Editing a nanobody against a BrnT family toxin

A glutamate on one strand of the target, a BrnT family toxin from an Alphaproteobacteria bacterium, is the site's most distinctive residue: the starting nanobody both packs against it and hydrogen-bonds to it through its backbone. Every structure and outcome here is a computer prediction, and none has been measured in a laboratory.

Target sequence: MDEISKASYEEFDWHDEKRKTNINKHKIDFVDATRDIFPFIHVIIPARKEGDEQRYKAIGESNGNIITVIFTERNEGRLCWVISARRARKGEKDEYINIIRNGQQKEKT

Starting nanobody sequence: QVQLVESGGGLVQAGGSLRLSCAASGSPISRYIIGWYRQAPGKQRELVAAILRIGEPVYADSVKGRFTLSRDNAKNTVYLQMNSLKPEDTAVYYCNVRSLSNYWGQGTQVTVSS

Co-folded model of the target and the binder:
């Protein structure tokens, strides 16, 4: 299920007030998180649905930490809509480390 | 684009130690997850250890507690300290970028005698 991926979103966006509260609460700016995660090695796993909206976790490295970006896909999968960004929890960190340790390197098709 | 050169291999008796070096040029080593891999004759190439961009090492179970991976950003070099070496550690050792390239250099031979 978990893979090293080269996820390809055309755009990243978020609600401006969520960006501000995320900086205050978690000390992570969505701008930095998306710039540091998506162009580099990261893991995407599904998260719980919120209503009809499937959420995902992107787990990767940013500013000296392993972080988790919670997002949903919009505009037919072209837009990554960021909901929150925070330090990775133990299980999420383990998922990321396991992908690195297990040696799998997959090309996207 | 980063280029990596391995060195430090050799012949050592079981129980001995070696330190492998992976020197980088063209880009700061800290931008990449660098992995040490090994391949013994007739076996598949396997990851031995990798160092994350944040500097945290991860190890294959077969080498935990015996091998230590470190990074010196000032020298743009990654080191694999191999202690308590066993004949089973005999292989050609390579360093490479974890995520992208399948370009393998010649590697450095490690031979552990009984």

Numbering runs sequentially along each chain and follows no antibody scheme. The glutamate is target Glu61, met by Leu52, Arg53 and Ile54 of the binder's CDR2 loop. Elsewhere the binder rests on target Phe40 and Ile41, in a loop, and on the helical residues Ile97, Ile100 and Arg101. Each variant is compared with the baseline, the best design so far.

1. Q: Is the interaction with the target likely to be reinforced by Leu100Gly? A: No, it is likely undermined, and badly. Binder Leu100, in CDR3, only grazes target Gln105, yet the glycine variant cannot be placed with confidence. So faint a contact does not explain the loss, though removing the side chain may loosen the loop.

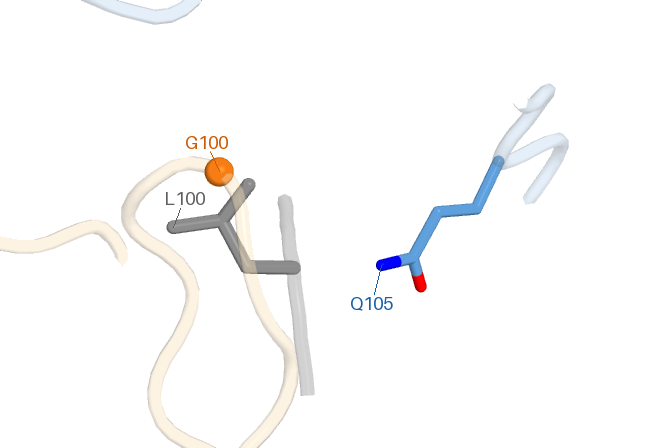
Leu100Gly laid onto the earlier pose near target Gln105, with the old side chain gray, the new one orange and target residues blue. Only one of the repeated predictions is pictured each time, with dashes for its possible hydrogen bonds; the discussion ignores those that don't recur across predictions.

2. Q: Would you estimate that Tyr59His improves, impairs or maintains binding? A: It likely maintains it. Binder Tyr59, in CDR2, brushes target Arg101, while His59 makes a backbone hydrogen bond to it. A new hydrogen bond need not bring a gain, since it often just replaces one with water. The baseline keeps tyrosine.

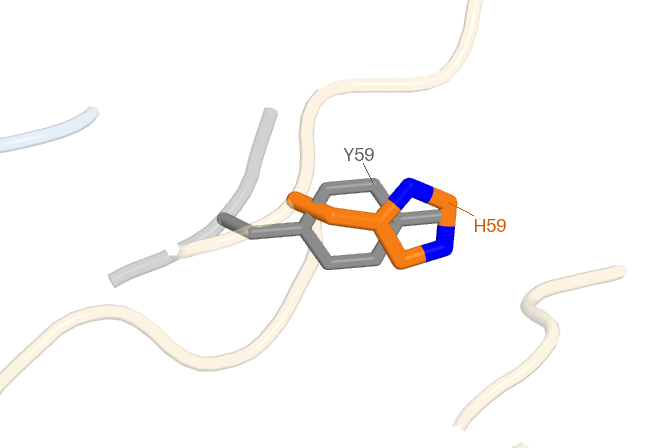
Tyr59His, with no target residue close enough to be drawn.

3. Q: What is the impact of Ile33Lys on binding strength? A: Predicted strength decreases sharply. Binder Ile33, in CDR1, packs against target Ile41 and Ile100, and with lysine no reliable pose emerges. A charge probably sits poorly between these hydrophobic side chains, and the flexible lysine also lacks isoleucine's compact shape.

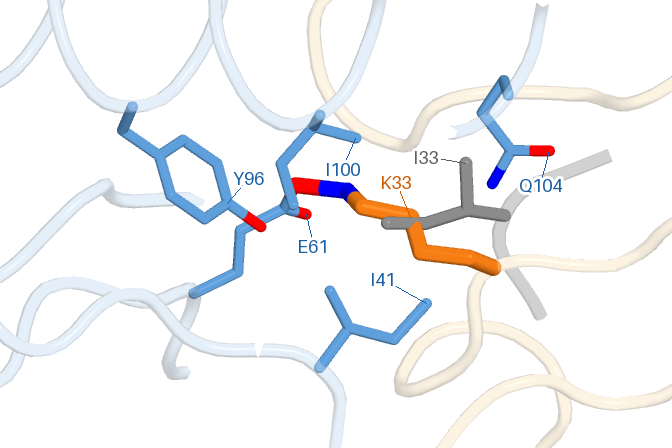
Ile33Lys with target Ile41, Glu61, Tyr96, Ile100 and Gln104.

4. Q: What does Leu100Gln do to binding? A: It weakens predicted binding, though less severely than glycine does. The light touch of binder Leu100 on target Gln105 gives way to an uncertain placement. Glutamine is close to leucine in size, so bulk alone seems insufficient here, but the contacts offer no fuller explanation.

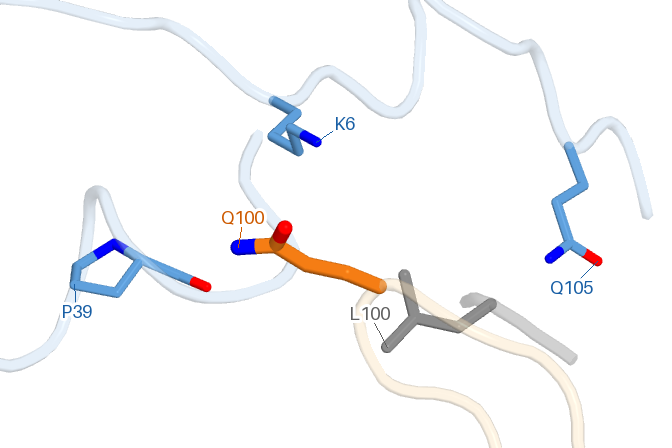
Leu100Gln laid onto the earlier pose, with target Lys6, Pro39 and Gln105.

5. Q: Is this binder improved by Ser99Arg? A: It appears not; predicted binding worsens greatly. Binder Ser99, in CDR3, lies at the edge of target Ile41 and Gln105, and the arginine variant finds no convincing pose. There may be too little room for a long, charged side chain.

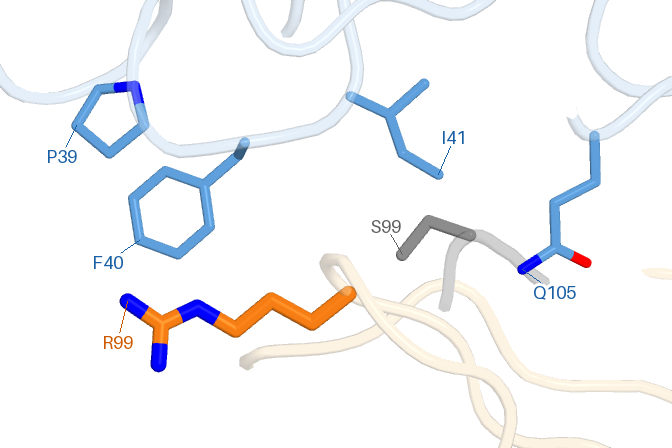
Ser99Arg laid onto the earlier pose, with target Pro39, Phe40, Ile41 and Gln105.

6. Q: Would you agree that the variant with Ala50Met and Val58Ile binds better than the baseline? A: Agreed, it is predicted to bind better. In CDR2, binder Ala50 scarcely reaches target Ile100, whereas Met50 packs against both Ile100 and Arg101. Binder Ile58 rests on target Ile97, as valine did. The larger nonpolar side chains plausibly fill space along the helix, though their shares cannot be separated. Both edits enter the baseline.

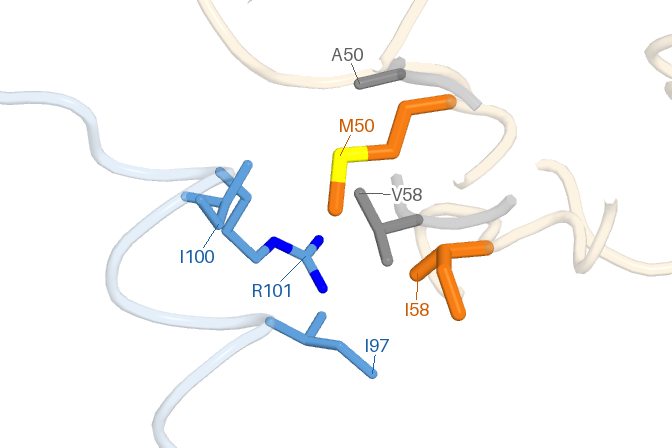
Ala50Met and Val58Ile with target Ile97, Ile100 and Arg101.

7. Q: Are Ile33Met and Leu52Asn together likely to reinforce the interaction? A: No, they likely undermine it severely, leaving no dependable pose. In the baseline, binder Ile33 packs on target Ile41 and Ile100, while binder Leu52 skims target Glu61 and Ile66. Methionine gives up a branched shape and asparagine puts a polar group in place of a hydrophobic one. Either could be responsible.

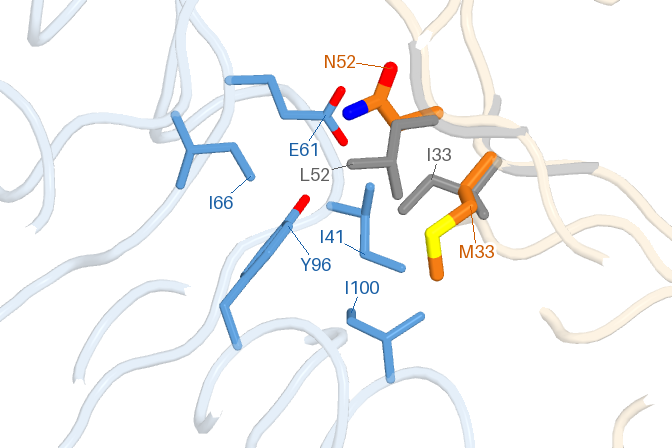
Ile33Met and Leu52Asn laid onto the earlier pose, with target Ile41, Glu61, Ile66, Tyr96 and Ile100.

8. Q: Do Ile54Val and Leu100Glu improve, impair or maintain binding? A: They likely impair it greatly. Binder Ile54 hydrogen-bonds through its backbone to target Glu61 and packs on Glu61, Gly64 and Asn65. Binder Leu100 now lightly touches target Ser5, Pro39, Phe40 and Ile41. The variant has no trustworthy pose. Valine's shorter side chain may loosen the CDR2 fit, but the simultaneous new charge in CDR3 leaves the cause open.

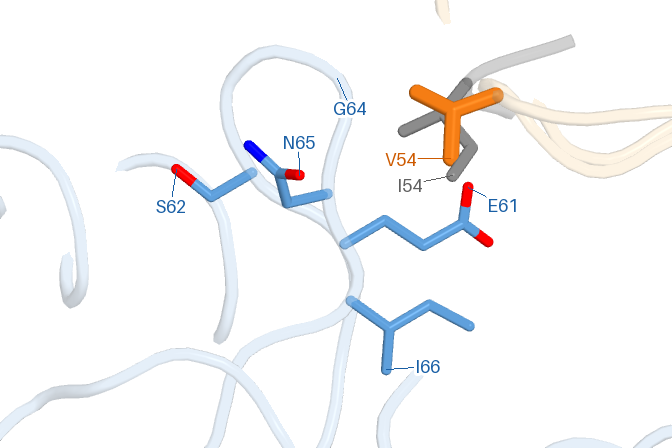
Ile54Val with target Glu61, Ser62, Gly64, Asn65 and Ile66.

9. Q: How does Ile58Phe affect binding strength? A: Predicted strength decreases. Binder Phe58 still packs on target Ile97, and the binder even gains packing, from Leu52 to target Ile97 and from Leu100 to target Phe40. These contacts do not account for the decline. Perhaps the rigid ring fits the helix less comfortably than valine or isoleucine.

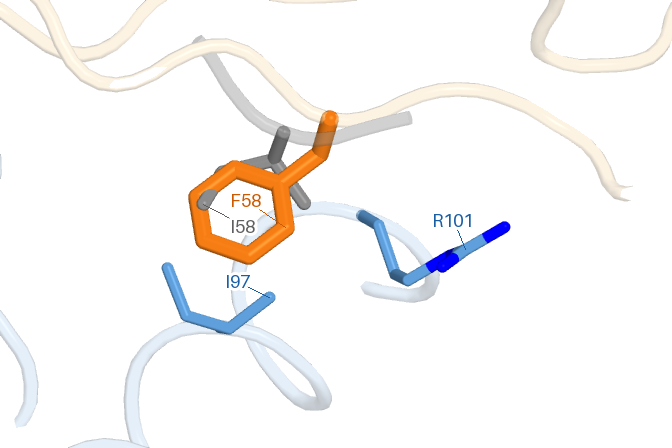
Ile58Phe with target Ile97 and Arg101.

10. Q: What do Leu52Asp and Glu56Pro do to binding? A: They weaken predicted binding drastically, and the pose becomes uncertain. Binder Leu52 lies lightly against target Glu61 and Ile66, so aspartate would bring like charges together. Binder Glu56 forms a salt bridge with target Lys93, which proline cannot make, and proline may also distort CDR2. Both explanations are reasonable, and neither is tested alone.

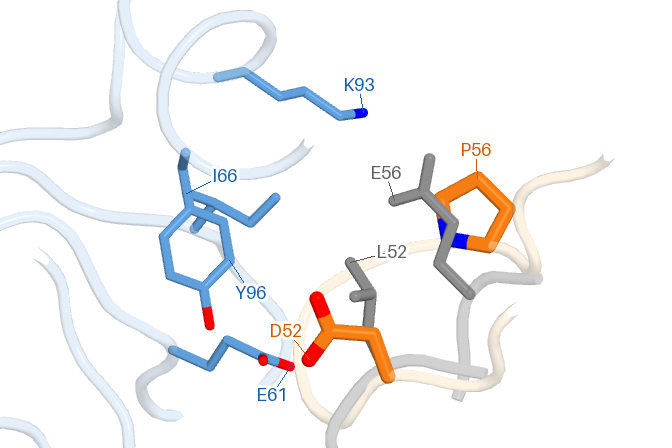
Leu52Asp and Glu56Pro laid onto the earlier pose, with target Glu61, Ile66, Lys93 and Tyr96.

11. Q: Does Met50Val improve this binder? A: It appears not; predicted binding is far worse. Binder Met50 packs against target Ile100 and Arg101, whereas Val50 keeps no consistent contact. Like the original alanine, valine seems too short to reach the helix well, which suggests that methionine's length is useful.

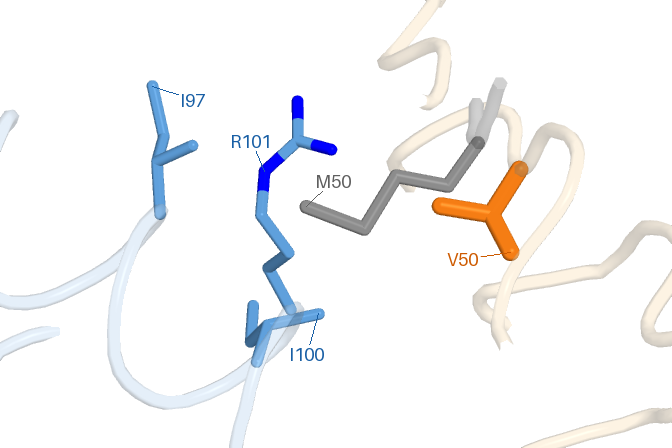
Met50Val with target Ile97, Ile100 and Arg101.

12. Q: The claim is that Ile54Leu with Leu100Asn beats the baseline; do you agree? A: Disagree; it is predicted to bind much worse, with no credible placement. Binder Ile54's fit against target Glu61, Gly64 and Asn65 is no longer seen, nor is binder Leu100's faint contact around target Phe40. Leucine matches isoleucine in size but branches differently, which could matter in a close fit. The asparagine may equally contribute.

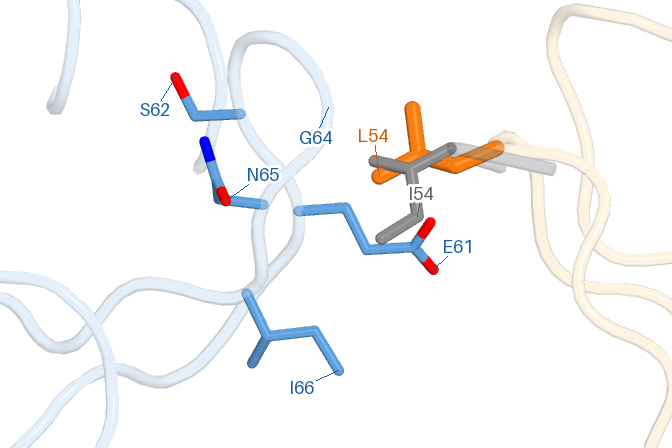
Ile54Leu with target Glu61, Ser62, Gly64, Asn65 and Ile66.

13. Q: Is Ser99Gly likely to reinforce the interaction? A: Yes, it is likely reinforced. Binder residue 99 only grazes target Ile41 before and after, but neighboring binder Leu100 now packs on target Phe40. Glycine's small size and backbone freedom may let CDR3 settle closer, which agrees with arginine's poor showing here. Gly99 joins the baseline.

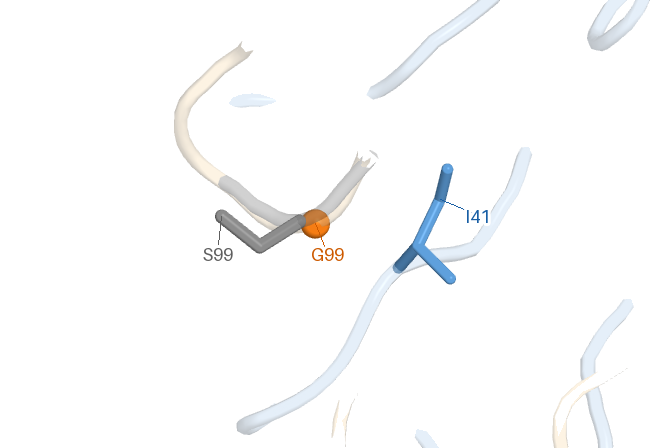
Ser99Gly beside target Ile41.

14. Q: What is your estimate for Ile54Leu with Leu100Ile: is binding improved, impaired or maintained? A: It is likely impaired, by a wide margin. In the baseline, binder Ile54 sits against target Glu61, Gly64 and Asn65, and binder Leu100 packs on target Pro39 and Phe40. The variant cannot be positioned reliably. Both edits preserve size and hydrophobicity, so shape probably matters at one or both positions.

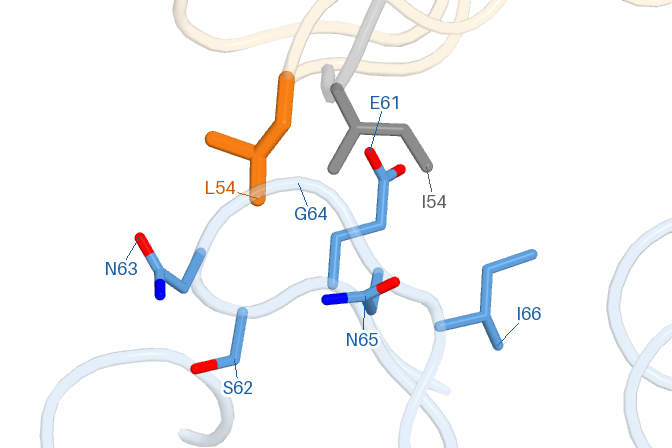
Ile54Leu with target Glu61, Ser62, Asn63, Gly64, Asn65 and Ile66.

15. Q: What impact do Ile54Thr and Glu56Gly have on binding strength? A: Predicted strength falls steeply. Binder Thr54 keeps the backbone hydrogen bond to target Glu61 and adds hydrogen bonds to Glu61 and the backbone of target Gly64, but isoleucine's packing disappears. Binder Gly56 loses the salt bridge to target Lys93 and makes no lasting contact. The new bonds, and packing by binder Leu52 on target Glu61, apparently cannot repay these losses.

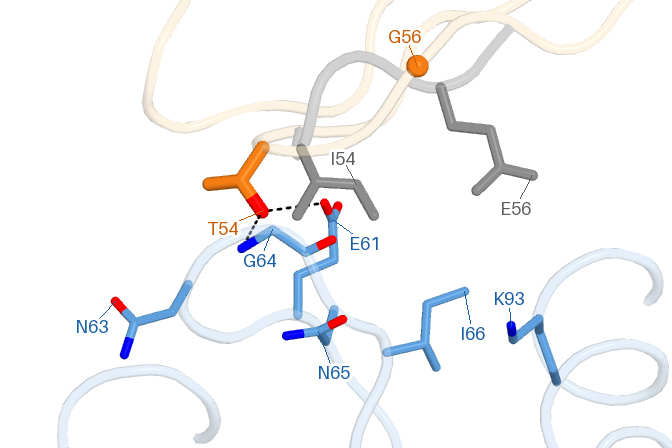
Ile54Thr and Glu56Gly with target Glu61, Asn63, Gly64, Asn65, Ile66 and Lys93.

16. Q: What happens to binding with Ile54Thr and Ser101Ala? A: It is predicted to weaken greatly. Binder Thr54 retains the backbone bond to target Glu61 and packs on Glu61 and Gly64, but no longer on target Asn65. Binder residue 101, in CDR3, has no stable target contact as serine or alanine. Suspicion therefore falls on the smaller, more polar threonine, although an indirect effect of alanine remains possible.

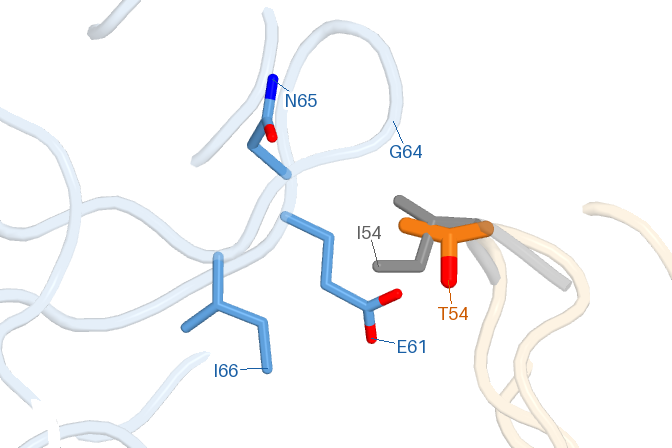
Ile54Thr with target Glu61, Gly64, Asn65 and Ile66.

17. Q: Is the binder improved by Gly99Ile and Tyr103Phe? A: It appears not; predicted binding worsens markedly, and no clear pose remains. In the baseline's CDR3, Gly99 just touches target Ile41, and Tyr103 makes no regular contact with the target. Crowding by isoleucine would fit the earlier results at position 99, though losing the tyrosine hydroxyl might also unsettle the loop.

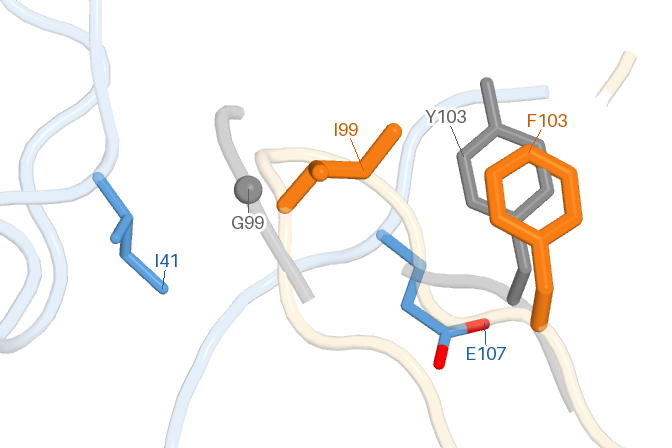
Gly99Ile and Tyr103Phe with target Ile41 and Glu107.

18. Q: Do you agree or disagree that Arg98Val with Leu100Glu makes a better binder than the baseline? A: Agree, it is predicted to bind better. In CDR3, binder Arg98 packs on target Ile41 and hydrogen-bonds to the backbone of target Ile100, whereas Val98 packs directly on that isoleucine. Binder residue 100 leaves target Pro39 and Phe40 and, as glutamate, packs and forms a salt bridge with target Lys6. The new pairings seem to outweigh the old, even though binder Tyr37 loses a hydrogen bond to the backbone of target Arg101. Leu100Glu also appeared in the poor variant 8, so its value may depend on accompanying residues. Both edits are kept, with the credit undivided.

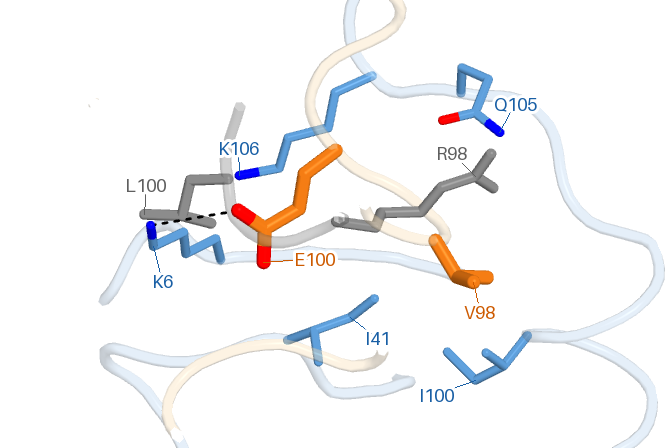
Arg98Val and Leu100Glu, with the old binder laid onto the new pose, beside target Lys6, Ile41, Ile100, Gln105 and Lys106.

Variant 18 is the best design overall, carrying Ala50Met, Val58Ile, Arg98Val, Ser99Gly and Leu100Glu. Its interface is modelled with confidence, and it is predicted to bind far better than the starting nanobody.

Final sequence: QVQLVESGGGLVQAGGSLRLSCAASGSPISRYIIGWYRQAPGKQRELVAMILRIGEPIYADSVKGRFTLSRDNAKNTVYLQMNSLKPEDTAVYYCNVVGESNYWGQGTQVTVSS

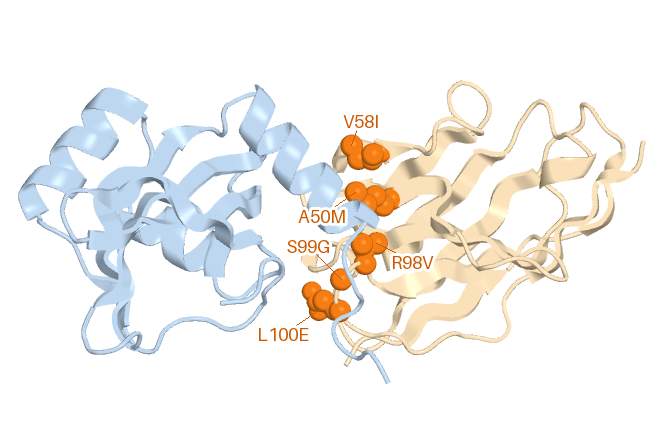
The whole final complex, with the target pale blue, the binder pale orange and side chains that differ from the start shown as orange spheres.

What does this target want from a binder? Around target Glu61, the predictions favor backbone hydrogen bonds from binder Arg53 and Ile54, with Ile54 also packing on target Gly64 and Asn65, and binder Leu52 on target Ile66. Every variant replacing Ile54 or Leu52 fares much worse, though always alongside a second edit.

On the target's nonpolar surface, they favor well-fitted aliphatic side chains: binder Ile33 on target Ile41, binder Ile58 on target Ile97 and binder Val98 on target Ile100. Binder Arg31 and Arg53 cover target Phe40, and framework Leu47 rests on target Arg101. Methionine is preferred to valine at binder position 50, although its packing is not evident in the final model. Binder position 99 does best as glycine. Acidic side chains suit the target's lysines, with binder Glu56 meeting Lys93 and binder Glu100, in the company of Val98, meeting Lys6.

The predictions argue against lysine at binder position 33, valine at 50, phenylalanine at 58, bulk at 99, and glycine or glutamine at 100. They also caution against giving up close packing or a salt bridge merely to add hydrogen bonds.